# A nanobody against a clostridial helix-turn-helix protein

The starting design is a nanobody (VHH) that sits on a mostly helical surface of its target, a helix-turn-helix domain-containing protein from Clostridia, using all three CDR loops and part of its framework. Every structure and binding effect described here is a computational prediction, not a measurement.

Target: MYDDKAKIRDELIMTLTAELPVMRARLGMSQEVMASAIGVSRQTYSAIETRTKKMSWTMFMALIAVLDMNEATSVMLDQIPDFIQTIRQLTEKK

Starting design: DVQLVESGGGLVQPGGSLRLSCAASESISSINLLAWYRQGPGEQRELVAVISSGGHTLYADSVKGRFTISRDNAKNMVYLLMSNLRPEDTAVYYCNRSTRAPWGQGTQVTVSS

This is the structural model for those sequences.
Amino acid sequence: MYDDKAKIRDELIMTLTAELPVMRARLGMSQEVMASAIGVSRQTYSAIETRTKKMSWTMFMALIAVLDMNEATSVMLDQIPDFIQTIRQLTEKK
Amino acid sequence: DVQLVESGGGLVQPGGSLRLSCAASESISSINLLAWYRQGPGEQRELVAVISSGGHTLYADSVKGRFTISRDNAKNMVYLLMSNLRPEDTAVYYCNRSTRAPWGQGTQVTVSS
């Protein structure tokens, strides 16, 4: 049970990490502005985008909230197969 | 469905403090993440603070050091303790488990002298 959820969380994190630079650019946001929105340093945010540091689940959910509140990137999230559905299954069910 | 009802808003002077409450209709112990959001006049809704089921927190830079999010699973409550309030904190505050879940009515916080 916990191993399955942890694997799913890691897959979601990898998917978001791959899309982050494009989605941030779509919002016209610098790394500094995005980092500020979720309360992390620009250095930490840059390390996430370059994959030198792994995104935490709490950071993942904060980034999803920021991206989903903006129409342009919310549409992009919907276009990733099963992505939003999988997030909801992890966060809204038992 | 879990219903979340915000309360505790009001009028407060700059530098003041206020504690917002979010009452859940069901157990929140299994809810992975809960968050506070706010929407100021003419602004888009923005993330304020996040708390995971494990107690990990993140805060927007605009409120870091002044606001504290907490959860009480036994009482099915989420709280936002706001200190050193500024006029720019004026907004309707919302508690939610997901940006895609239905939003509640929110609770108005007005910071004015």

Numbering runs sequentially along each chain and follows no antibody scheme. The binder's CDR1 meets target Trp57, Met61 and Thr91. CDR2 and the framework after it reach target Thr58, Met59, Ser36 and Gly39. Other framework residues cover target Ala62 and Met69, while CDR3 faces the target's acidic Asp68, Asp78 and Glu92. Each variant is made from the best design so far and compared with it.

## CDR3 and CDR2 on the target surface

The first edit, Thr99Lys, replaces a CDR3 threonine that rests against target Ala65, Asp68 and Met69 and hydrogen-bonds to Asp68. Predicted binding by this variant falls far behind that of the starting design. No reliable bound arrangement emerges. A lysine might pair with the aspartate, but it is probably too long for the space threonine occupies.

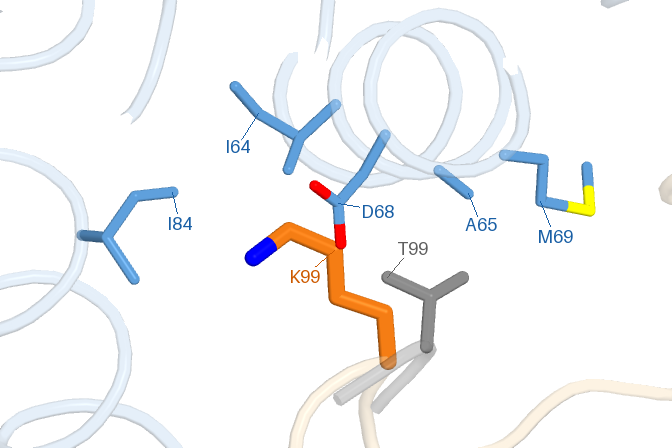
Thr99Lys laid onto the earlier pose near target Ala65, Asp68 and Met69, with the old side chain gray, the new one orange and target residues blue. These views use one predicted model apiece and draw its polar contacts as dashes; a bond that most other predictions lack is treated as absent in the text.

Arg97Leu changes a CDR3 arginine that lies against target Glu92. The result is predicted to be a much poorer binder than the starting design, and it cannot be placed on the target with confidence. Leucine offers a glutamate no complementary charge, which likely explains the loss.

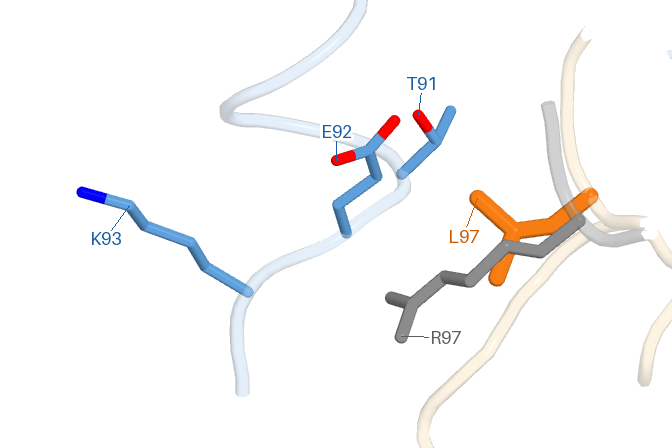
Arg97Leu laid onto the earlier pose, beside target Thr91, Glu92 and Lys93.

In CDR2, Leu58Ile alters a side chain that contacts target Thr58 and Met59. Relative to the starting design, it makes the nanobody a far poorer predicted binder. The pose changes, and the isoleucine meets target Met29 and Ala37 instead. Since the two residues are isomers, shape is the likely cause: branching next to the backbone may spoil the original fit.

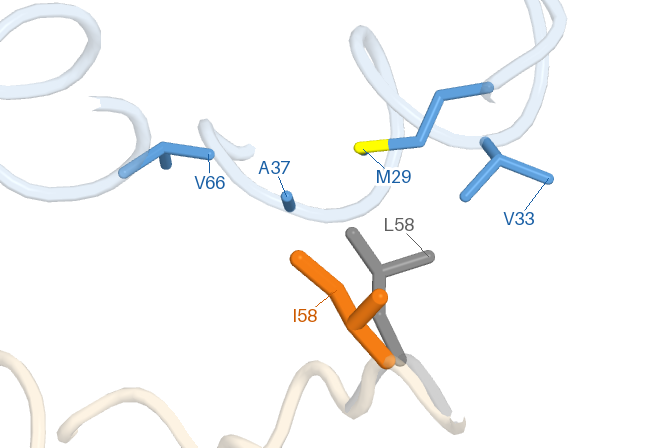
Leu58Ile near target Met29 and Ala37, with the old binder laid onto the new pose.

Arg97Gln puts a neutral amide in place of the arginine beside target Glu92. The computed consequence is greatly weakened binding, with no dependable pose. Glutamine can form hydrogen bonds yet fares badly, as leucine does, so polarity alone appears insufficient here.

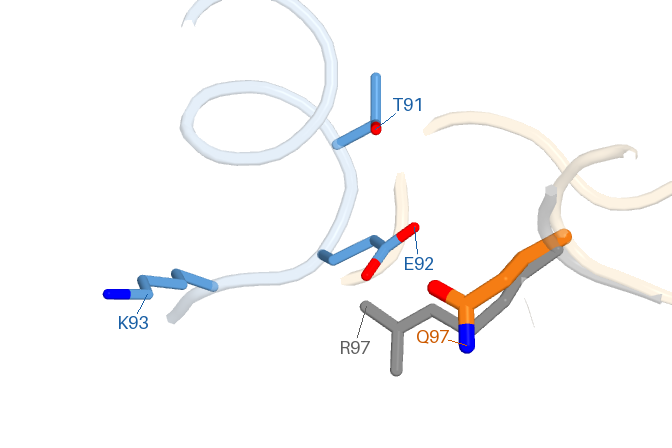
Arg97Gln laid onto the earlier pose, beside target Thr91, Glu92 and Lys93.

## Around target Trp57 and Asp68

Asn32Asp edits a CDR1 asparagine that hydrogen-bonds to target Trp57 and touches both Trp57 and Thr91. For binding to the target, the edit is predicted to be beneficial, and it is carried forward. The aspartate keeps those contacts and adds a backbone-to-backbone hydrogen bond with target Thr91. Elsewhere, binder Arg97 gains a salt bridge to target Glu92, and binder Arg100 a hydrogen bond to the backbone of target Ser74. Adding charge with almost no change in shape may help both loops settle.

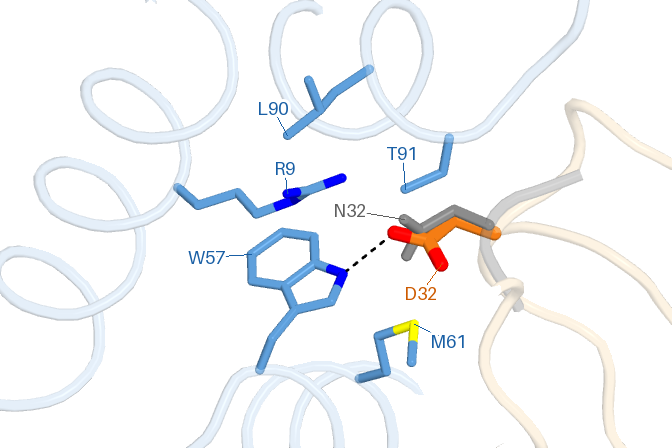
Asn32Asp with target Arg9, Trp57, Met61 and Thr91.

Arg100Asn replaces a well-connected CDR3 residue. This arginine forms salt bridges with target Asp68 and Asp78, hydrogen-bonds to Ser74 and lies against Ile84, while its backbone also bonds to Asp68. Modelled binding trails that of the best design so far by a wide margin, and no convincing complex forms. A short, neutral asparagine presumably cannot span the two aspartates or offset their charge.

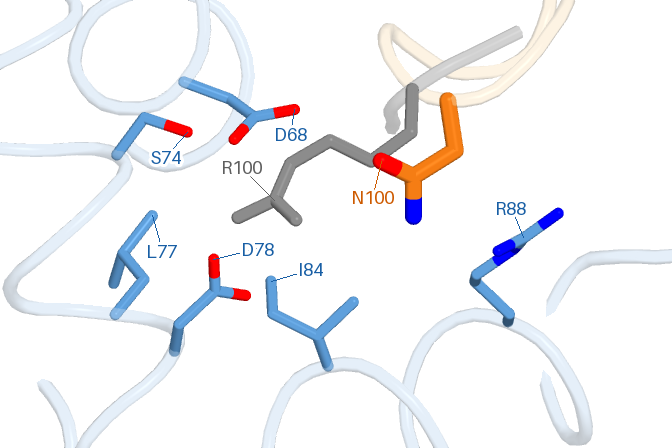
Arg100Asn laid onto the earlier pose, among target Asp68, Ser74, Asp78 and Ile84.

Asp32Pro exchanges the aspartate that now hydrogen-bonds to target Trp57 and Thr91. This variant is predicted to bind less well than the best design so far. Proline still touches Thr91, but both hydrogen bonds disappear, as does the salt bridge from binder Arg97 to target Glu92. Its lack of a polar side chain and a backbone NH plausibly accounts for the missing hydrogen bonds.

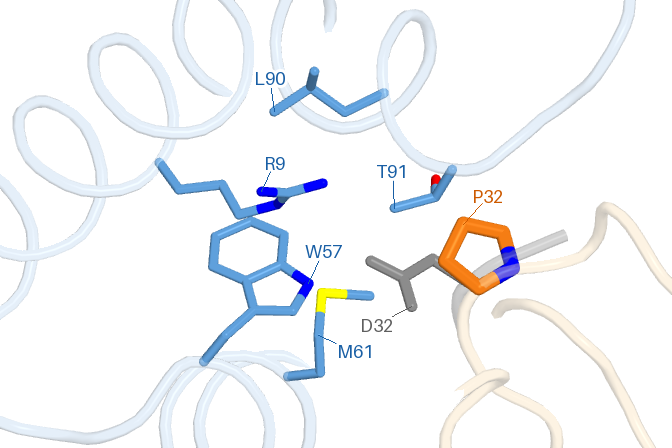
Asp32Pro with target Trp57, Met61 and Thr91.

## CDR2 against target Ala62 and Gly39

Val50Tyr enlarges a CDR2 residue that sits on target Ala62. Relative to the best design so far, it makes the nanobody a poorer predicted binder. The tyrosine reaches target Thr58 and Met61 instead, and binder Leu58 loses its contact with target Met59. The ring may be making room for itself at the expense of neighboring packing.

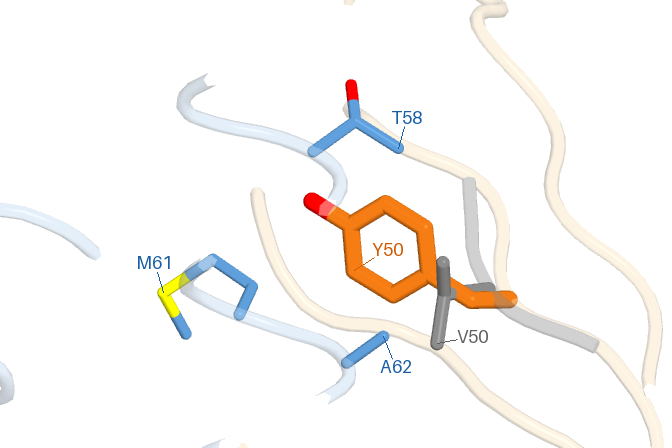
Val50Tyr with target Thr58, Met61 and Ala62.

Tyr59Phe removes the hydroxyl from a CDR2 residue whose backbone hydrogen-bonds to that of target Gly39. The expected consequence is roughly preserved binding, and the edit is not kept. Phenylalanine makes the same bond, as is reasonable for a contact that does not involve the side chain.

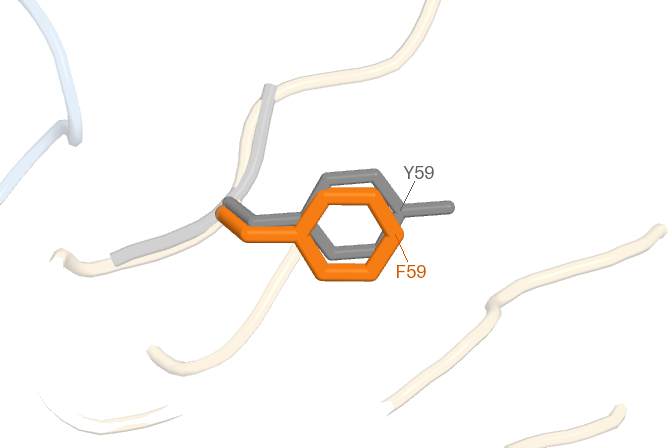
Tyr59Phe, with no target residue close enough to be drawn.

## Around target Thr91 and Glu92

Arg97Ser shortens the CDR3 side chain that now forms a salt bridge with target Glu92. For predicted binding, the edit is highly detrimental, leaving the binder's placement uncertain. Leucine, glutamine and serine differ widely, but all lack arginine's charge and reach, which suggests that one or both are needed.

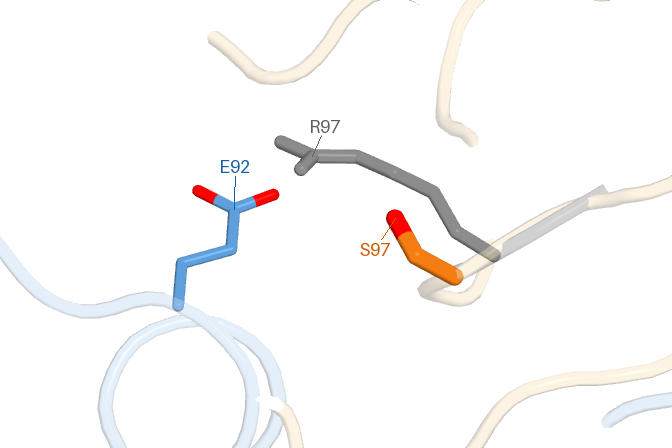
Arg97Ser with target Glu92.

In CDR1, Ile31Leu changes a residue that only grazes target Thr91. Computed binding by this variant surpasses that of the best design so far, and the edit is kept alongside Asn32Asp. The leucine rests against target Glu92. Moving the branch farther from the backbone may let a little-used side chain reach the surface.

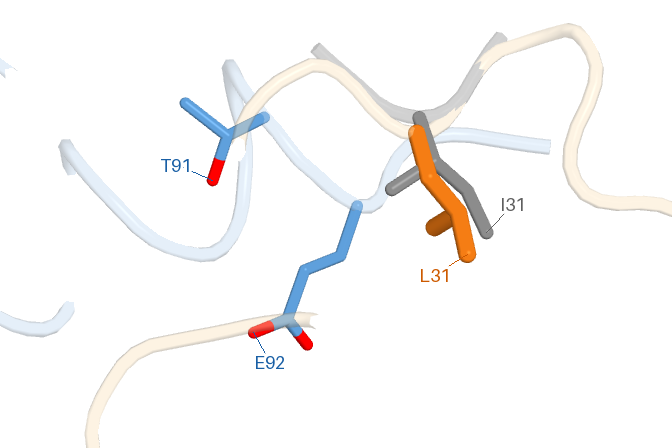
Ile31Leu with target Thr91 and Glu92.

Asp32Ile replaces an aspartate that, in this updated design, hydrogen-bonds to target Trp57 and Thr91 and lies against Met61 and Thr91. The variant is expected to be a much poorer binder than the best design so far. Isoleucine touches target Trp57, Leu90 and Thr91, and binder Thr99 gains contact with target Ile64, but both hydrogen bonds are gone. Nonpolar packing apparently cannot make up for them.

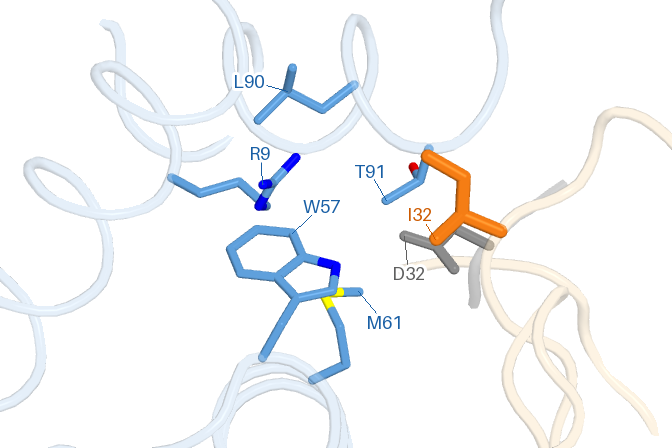
Asp32Ile with target Trp57, Leu90 and Thr91.

## The polar contacts of CDR3 and CDR1

Arg100Thr substitutes a small hydroxyl-bearing residue for the arginine bridging target Asp68 and Asp78. Compared with the best design so far, it makes the nanobody a far weaker predicted binder, with no trustworthy pose. Like asparagine, threonine probably lacks the length and charge this acidic site calls for.

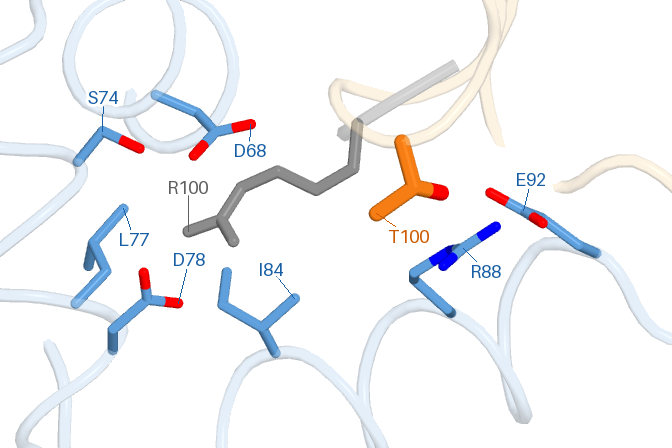
Arg100Thr laid onto the earlier pose, among target Asp68, Ser74, Asp78 and Ile84.

Asp32Trp places an indole ring where the aspartate bonds to target Trp57 and Thr91. The modelled consequence is sharply weakened binding, and no clear docking position is found. Bulk may contribute, but together with proline and isoleucine, this result points to a preference for a small hydrogen-bond acceptor.

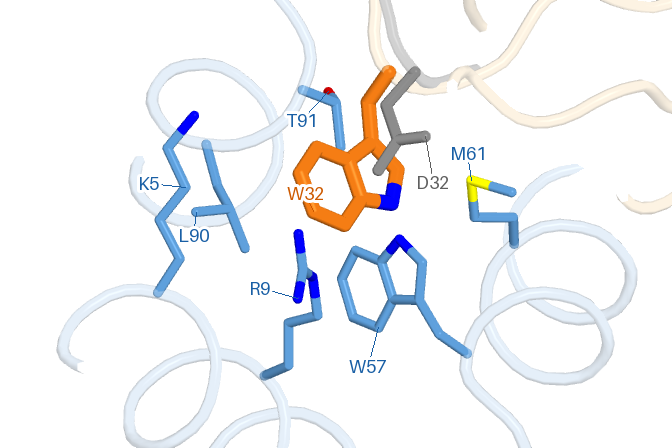
Asp32Trp laid onto the earlier pose, near target Trp57, Met61 and Thr91.

Arg100Asn is now made in the design that includes Ile31Leu, where the arginine still engages target Asp68, Ser74, Asp78 and Ile84. The edit is again predicted to be severely detrimental, and again yields no reliable complex. The gain in CDR1 does not seem to lessen the dependence on this arginine.

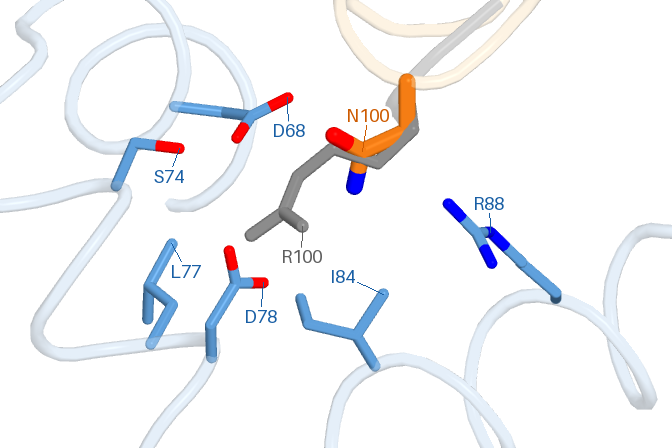
Arg100Asn with target Asp68, Ser74, Asp78 and Ile84.

## The target helix from Thr58 to Ala62

Val50Trp edits the CDR2 valine, which at this stage touches target Met61 and Ala62. Predicted binding falls far below that of the best design so far, and the pose is unresolved. Tyrosine is harmful here and the larger tryptophan appears more so, suggesting limited room against the helix.

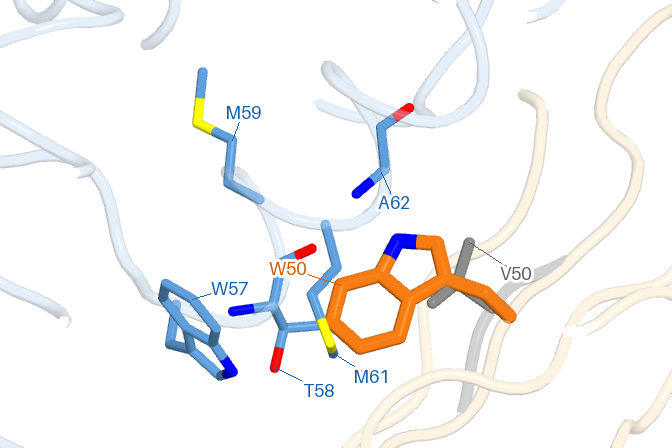
Val50Trp laid onto the earlier pose, near target Thr58, Met61 and Ala62.

Leu33Phe brings an aromatic ring to a CDR1 position that contacts target Met61 and Thr91. The variant is predicted to be a better binder than the best design so far, and the edit is carried forward. Phenylalanine keeps only the Met61 contact. Binder Thr99 recovers contacts it had at the start, touching target Ala65 and Met69 and hydrogen-bonding to Asp68. Meanwhile, binder Leu47 loses target Ala65, and binder Arg100 loses its backbone-mediated hydrogen bonds with target Asp68 and Ser74. Aromatic rings often pair well with methionine, which may help, but these mixed changes do not fully explain the gain.

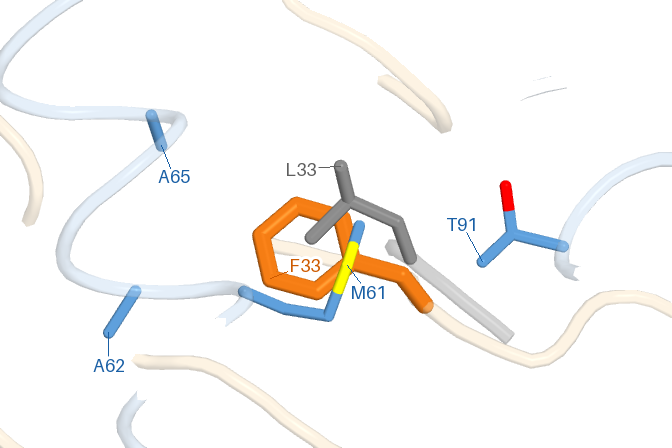
Leu33Phe with target Met61, Ala62, Ala65 and Thr91.

His56Ser shrinks a CDR2 residue that just brushes target Thr58. Relative to the best design so far, it gives a roughly equivalent predicted binder and is not kept. Serine sits against Thr58, but this contact appears to matter little.

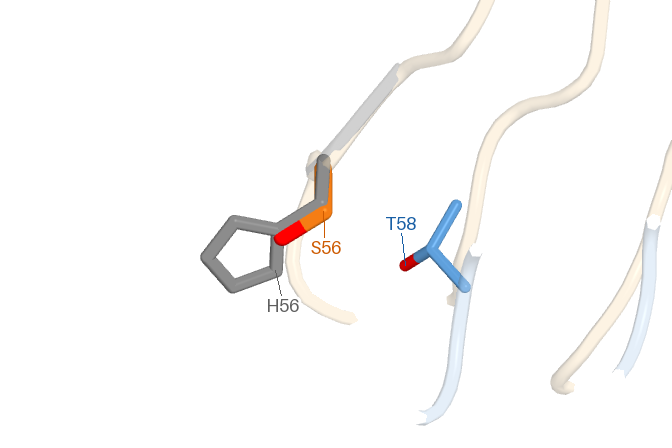
His56Ser with target Thr58.

## The interface as a whole

The best design overall carries Ile31Leu, Asn32Asp and Leu33Phe, three adjacent edits in CDR1. It is predicted to bind far better than the starting design, and its interface is modelled with confidence.

Final design: DVQLVESGGGLVQPGGSLRLSCAASESISSLDFLAWYRQGPGEQRELVAVISSGGHTLYADSVKGRFTISRDNAKNMVYLLMSNLRPEDTAVYYCNRSTRAPWGQGTQVTVSS

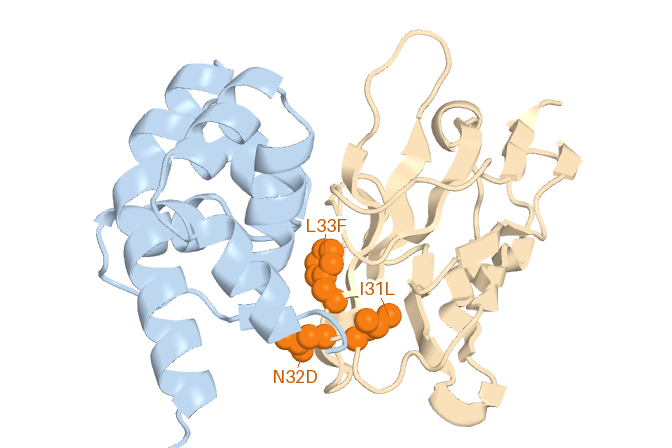
The whole final complex, with the target pale blue, the binder pale orange and the side chains of binder Leu31, Asp32 and Phe33 as orange spheres.

The predictions favor long, positive side chains facing the target's acidic residues: binder Arg97 for target Glu92, and binder Arg100 for target Asp68 and Asp78. Every neutral replacement tried at either position is very costly. Between them, at binder position 99, compact threonine is strongly preferred to lysine, so extra positive charge is not automatically useful.

In CDR1, the predictions favor a small acceptor at position 32, aspartate over asparagine, to bond with target Trp57 while the backbone pairs with target Thr91. Proline and hydrophobic residues are best avoided there. Phenylalanine at binder position 33 suits target Met61. Leucine is preferred at position 31, although it is not among the main contacts of the final complex.

In CDR2, the predictions favor a small side chain such as valine at position 50 over a large aromatic one, and leucine over isoleucine at position 58. Binder positions 56 and 59 each tolerate the one edit tried. The framework completes the modelled interface, with binder Tyr37 and Arg45 on target Met69, binder Leu47 on target Ala62 and Val66, and binder Asp61 and Lys64 bonding to target Ser36 and Gly39, respectively. No variant alters these framework residues, so their preferences remain untested.